Student: The target is a CdiI immunity protein domain-containing protein from the Rhizobium/Agrobacterium group, and the site is a mostly helical patch of its surface.

Target sequence: MPEMDFNTWKNLPPVEDIAYRLRFATALAQSQDWNDYTARFIAANDDDGQMIKAARELFGDLETEERPILAAMLHAADFSGIADELSENMTWWRFSRIGGENATAVALAILRQRR

Starting nanobody: QVQLQESGGGLVQAGGSLRLSCAASGYAFSLIAMGWYRQAPGKEREFVAAIFGNGRTYYADSVKGRFTISRDNAKNTVYLQMNSLKPEDTAVYYCAAQVFEGGRAGFYWGQGTQVTVSS

Tutor: All structures and binding effects here are computed estimates that experiments would have to confirm. Numbering is sequential along each chain, with no antibody scheme. Each step mutates the template, meaning the best binder so far.

Student: In CDR3, Phe100 rests against the target's Thr26 and Gln30. What does Phe100 to His do?

Tutor: It is predicted to bind far worse, with no reliable bound arrangement. The smaller, more polar ring probably covers that surface less well.

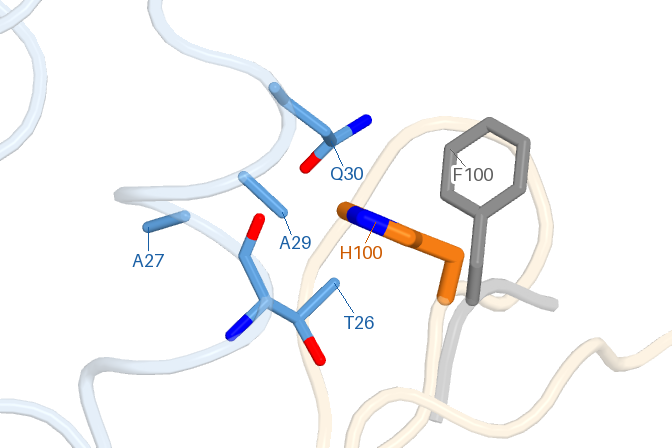
Phe100 to His overlaid on the template's pose near target Thr26 and Gln30, with the old side chain gray, the new one orange and target residues blue. The close-ups each come from a single predicted structure, whose polar contacts are dashed; a bond that most other predictions lack is treated as absent in the text.

Student: And Gln98 to Glu with Ala105 to Ser? Gln98 hydrogen-bonds to the target backbone at Tyr20, Phe24 and Ala25, while Ala105 touches target Thr26.

Tutor: That is a large predicted loss, and the binder's placement becomes uncertain. Glutamate cannot donate hydrogen bonds as glutamine does, a plausible cause, though serine may contribute.

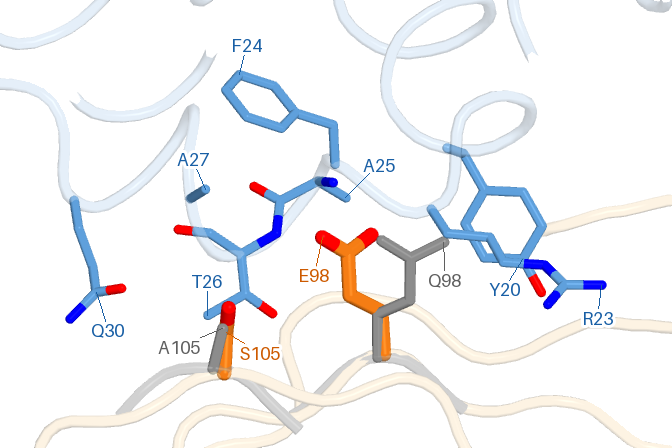
Gln98 to Glu and Ala105 to Ser, overlaid near target Tyr20, Phe24, Ala25 and Thr26.

Student: Suppose Gln98 to Glu comes with Asn54 to Ser, in CDR2? Asn54 hydrogen-bonds to target Glu16.

Tutor: This is a much poorer predicted binder, with no dependable pose. Suspicion falls on Glu98, common to both pairs, but neither isolates it.

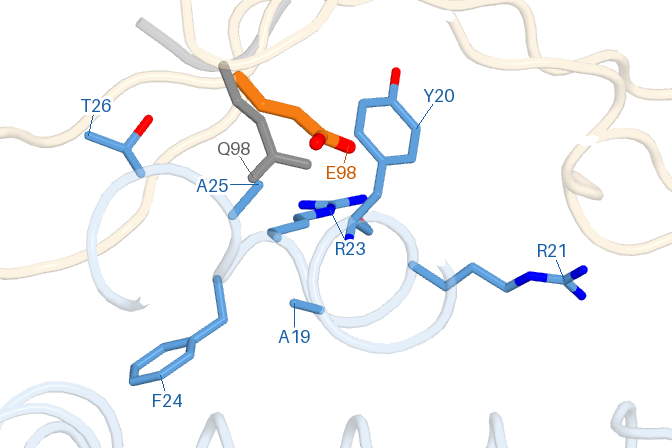
Gln98 to Glu, overlaid near target Tyr20, Arg23, Phe24 and Ala25.

Student: What about Asn54 to Asp alone, at that same contact with Glu16?

Tutor: It is expected to reduce affinity sharply, and no convincing complex emerges. Aspartate keeps the size but replaces a hydrogen-bond donor with a negative charge, which the target's glutamate probably repels.

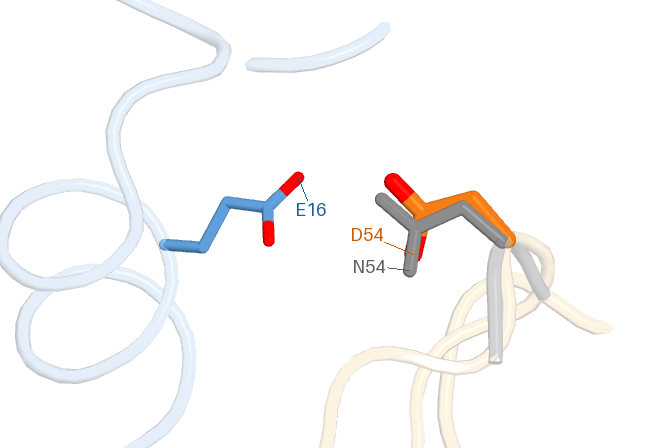
Asn54 to Asp, overlaid beside target Glu16.

Student: Ala33, in CDR1, lies against target Tyr20. How does Ala33 to His fare?

Tutor: It is predicted to weaken binding greatly. The new contacts are unresolved, but a ring may not fit where a methyl group meets the tyrosine.

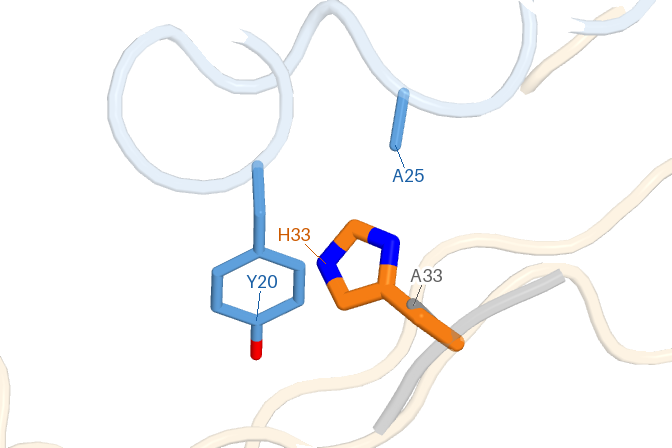
Ala33 to His, overlaid near target Tyr20 and Ala25.

Student: What of Ile32 to Thr with Phe52 to Val? Ile32, in CDR1, touches target Ala25 and Thr26, and Phe52, in CDR2, touches target Glu16, Tyr20 and Ala25.

Tutor: The pair is predicted to bind much worse and has no settled pose. Both side chains shrink, so lost nonpolar packing is likely, though their effects cannot be separated.

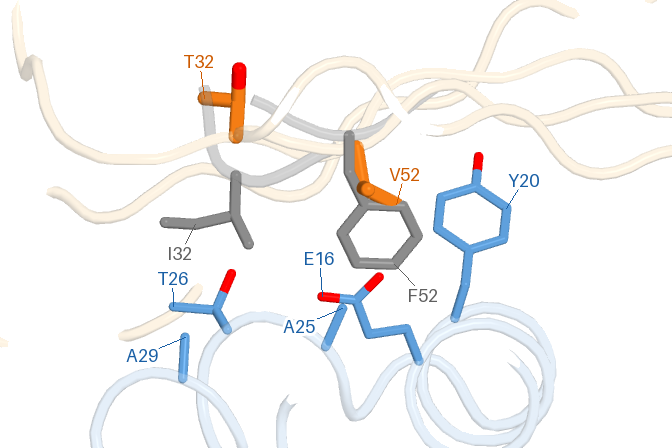
Ile32 to Thr and Phe52 to Val, overlaid near target Glu16, Tyr20, Ala25 and Thr26.

Student: And Gly35 to Asn with Asn54 to Glu? The backbone of Gly35, in CDR1, hydrogen-bonds to target Tyr20, and Asn54 meets target Glu16.

Tutor: A large predicted loss follows, without a trustworthy placement. Asn35 could crowd the tyrosine, Glu54 could repel the glutamate, or both.

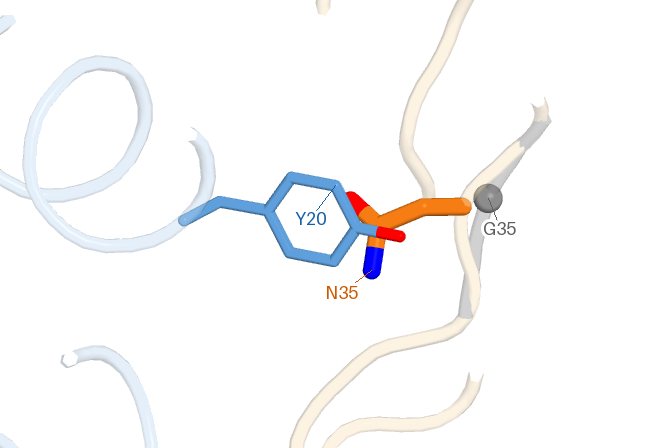
Gly35 to Asn, overlaid beside target Tyr20.

Student: Phe107, in CDR3, leans on target Arg23. What happens with Phe107 to Glu?

Tutor: It is a better predicted binder, so Glu107 enters the template. It still lies against Arg23, and its negative charge probably suits that positive side chain.

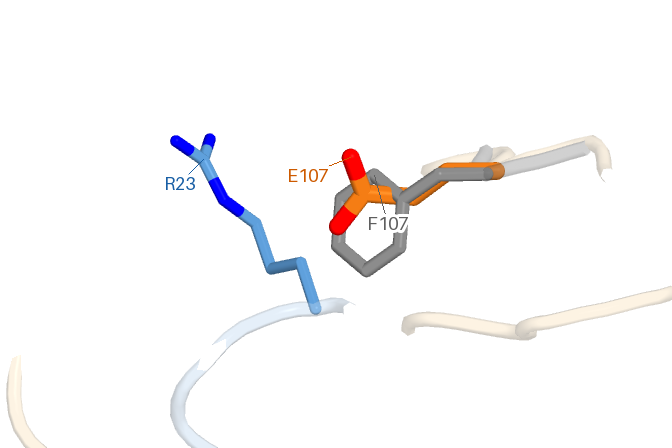
Phe107 to Glu beside target Arg23.

Student: How about Ile32 to His with Phe100 to Asn? Both original residues touch target Thr26.

Tutor: Together they are expected to reduce affinity greatly, leaving the pose in doubt. Polar replacements may spoil the packing around Thr26, but neither can be blamed alone.

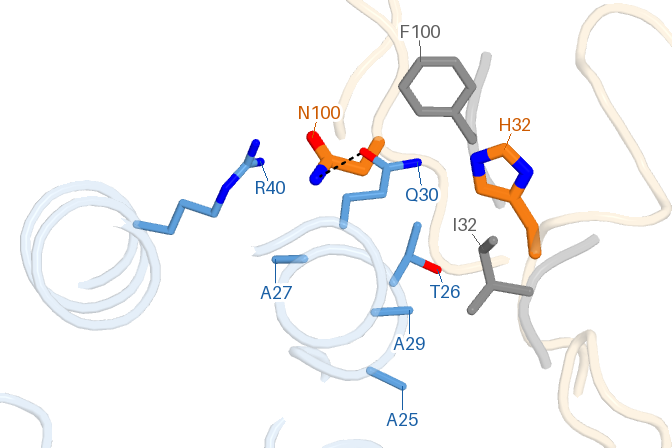
Ile32 to His and Phe100 to Asn near target Ala25, Thr26 and Gln30.

Student: What does Gln98 to Val do, where the glutamine bonds to the target backbone?

Tutor: It is predicted to bind far worse, with no clear docking position. Valine is shorter and has no amide, so it presumably forfeits those side-chain hydrogen bonds.

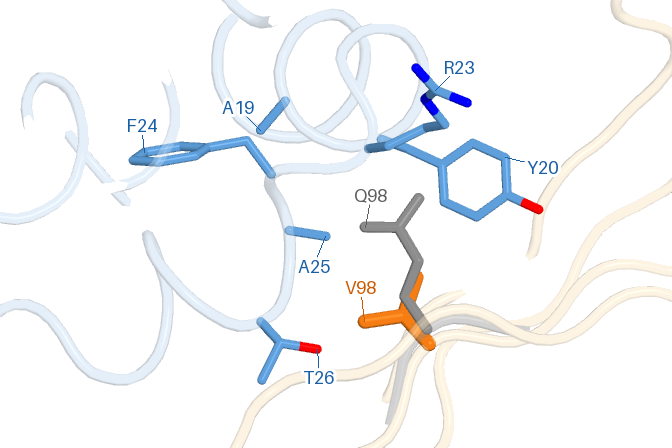
Gln98 to Val, overlaid near target Tyr20, Phe24 and Ala25.

Student: And Gly35 to Phe, beside target Tyr20, with Phe100 to Asn, beside target Thr26 and Gln30?

Tutor: That makes a much poorer predicted binder, whose contacts cannot be assigned. Added bulk at binder position 35 or the missing ring at 100 could each be responsible.

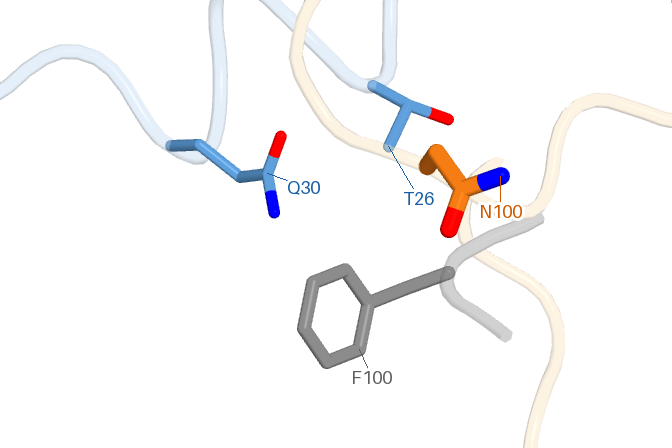
Phe100 to Asn, overlaid near target Thr26 and Gln30.

Student: Arg56, in CDR2, forms a salt bridge with target Glu16, touches Pro13 and bonds to the backbone of Asn11. What about Arg56 to Tyr, plus Phe100 to Leu at the Thr26 contact?

Tutor: They are predicted to weaken binding severely, and no pose is reliable. Tyrosine gives up the positive charge and leucine the aromatic face, and either might matter.

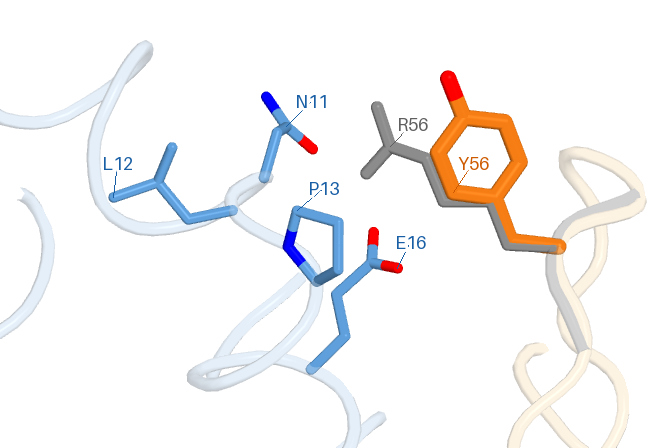
Arg56 to Tyr near target Asn11, Pro13 and Glu16.

Student: Glu107 sits against target Arg23. What comes of Glu107 to Tyr?

Tutor: It brings a large predicted loss and an uncertain placement. Since glutamate also outranks phenylalanine, charge appears to serve better here than an aromatic ring.

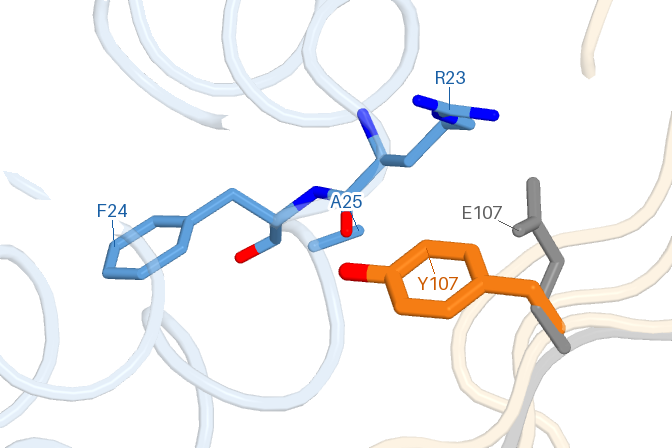
Glu107 to Tyr, overlaid near target Arg23.

Student: Leu31, in CDR1, makes no consistent contact with the target. What does Leu31 to Thr do?

Tutor: It is expected to enhance affinity greatly, and Thr31 joins the template. It hydrogen-bonds to target Gln30, suggesting that a small polar residue suits this spot. Elsewhere, Arg56 gains a salt bridge with target Asp17 and moves its hydrogen bond from the backbone of Asn11 to that of Pro13. Binder Tyr58 loses its own bond to Pro13, and Ile32 leaves target Thr26. The gain may partly reflect this wider rearrangement.

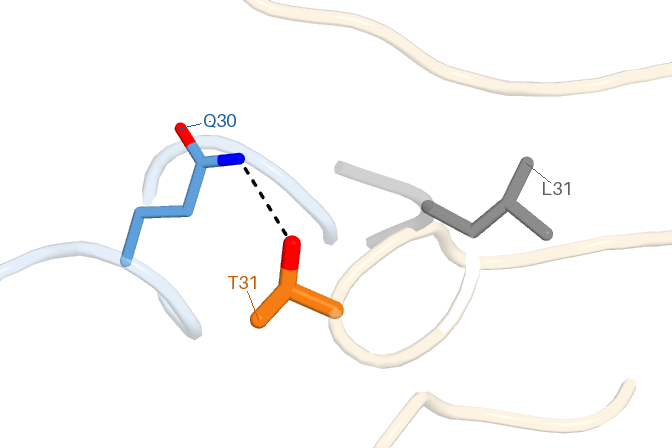
Leu31 to Thr beside target Gln30, with the previous binder laid onto the new pose.

Student: With Arg56 now bridging to target Glu16 and Asp17, how does Arg56 to Asp fare?

Tutor: It is predicted to bind much worse, and the complex is poorly defined. Reversing the charge probably turns attraction to those acids into repulsion.

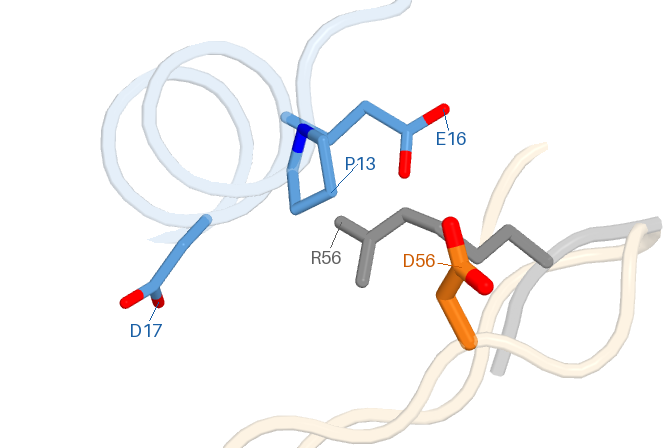
Arg56 to Asp near target Pro13, Glu16 and Asp17.

Student: And Gln98 to Thr? The glutamine still bonds to the target backbone at Tyr20, Phe24 and Ala25.

Tutor: The predicted loss is large, with no credible pose. Threonine is polar but probably too short to replace the amide's bonds.

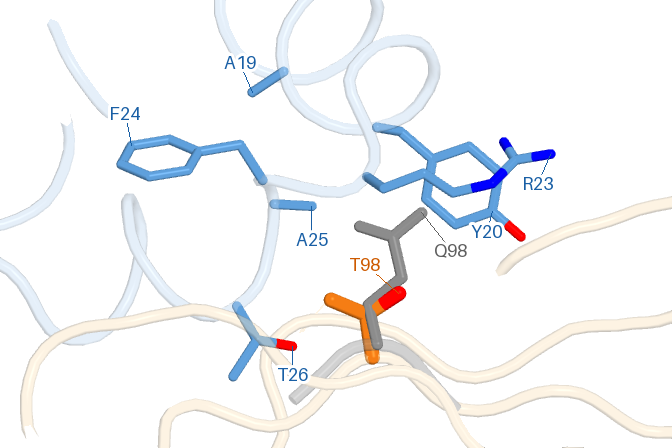
Gln98 to Thr, overlaid near target Tyr20, Phe24 and Ala25.

Student: In CDR2, what about Gly53 to Val with Tyr58 to Lys? Gly53 has no lasting target contact, and Tyr58 rests on target Asp17.

Tutor: The pair is predicted to strengthen binding, and both enter the template. Val53 meets target Ala29, while Lys58 stays against Asp17 and adds a salt bridge. Ile32 regains target Thr26, although Thr31 loses a hydrogen bond to Gln30 and Arg56 packs less against Glu16. The new packing, the charge pairing or both could explain the gain.

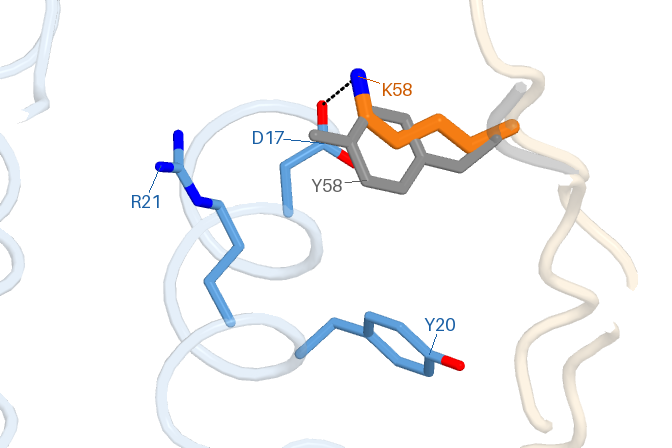
Tyr58 to Lys near target Asp17, Tyr20 and Arg21.

Student: Ile32 touches target Thr26 again. What does Ile32 to Met do?

Tutor: Predicted binding is essentially unchanged, so the template keeps isoleucine. Methionine only grazes Thr26, suggesting that this particular contact contributes little.

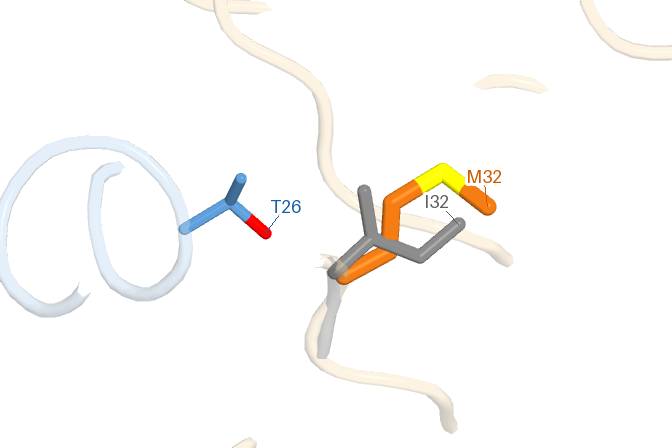
Ile32 to Met beside target Thr26.

Student: Which design is best overall?

Tutor: The one carrying Leu31 to Thr, Gly53 to Val, Tyr58 to Lys and Phe107 to Glu. It is a far better predicted binder than the start, with a confidently modelled interface in which Glu107 forms a salt bridge with target Arg23.

Its sequence: QVQLQESGGGLVQAGGSLRLSCAASGYAFSTIAMGWYRQAPGKEREFVAAIFVNGRTKYADSVKGRFTISRDNAKNTVYLQMNSLKPEDTAVYYCAAQVFEGGRAGEYWGQGTQVTVSS

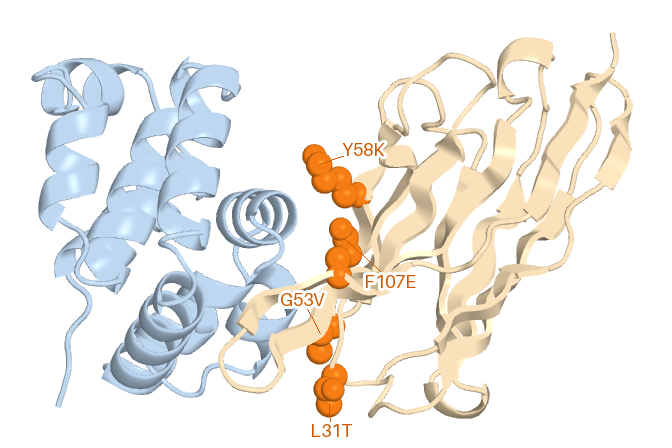
The final complex, with the target pale blue, the binder pale orange and side chains that differ from the start as orange spheres.

Student: So what does this target want from a binder?

Tutor: The predictions favor a close fit around target Tyr20, supplied by the binder's small Ala33 and Ala50 and aromatic Tyr37, Phe47 and Phe52. They favor glutamine at 98 for bonding to the target backbone, and phenylalanine at 100, which ends up against target Ala27 and Arg40.

Around that core, they favor complementary charge and polarity: Arg56 and the amide of Asn54 toward the target's acidic Glu16 and Asp17 patch, Glu107 toward its Arg23, and Thr31 near its Gln30. Val53 and Lys58 are favored as a pair, while position 32 tolerates methionine.

They argue against acids at binder positions 54 and 56, bulk at 33 and possibly 35, an aromatic ring in place of Glu107, and giving up the amide at 98 or the phenyl ring at 100.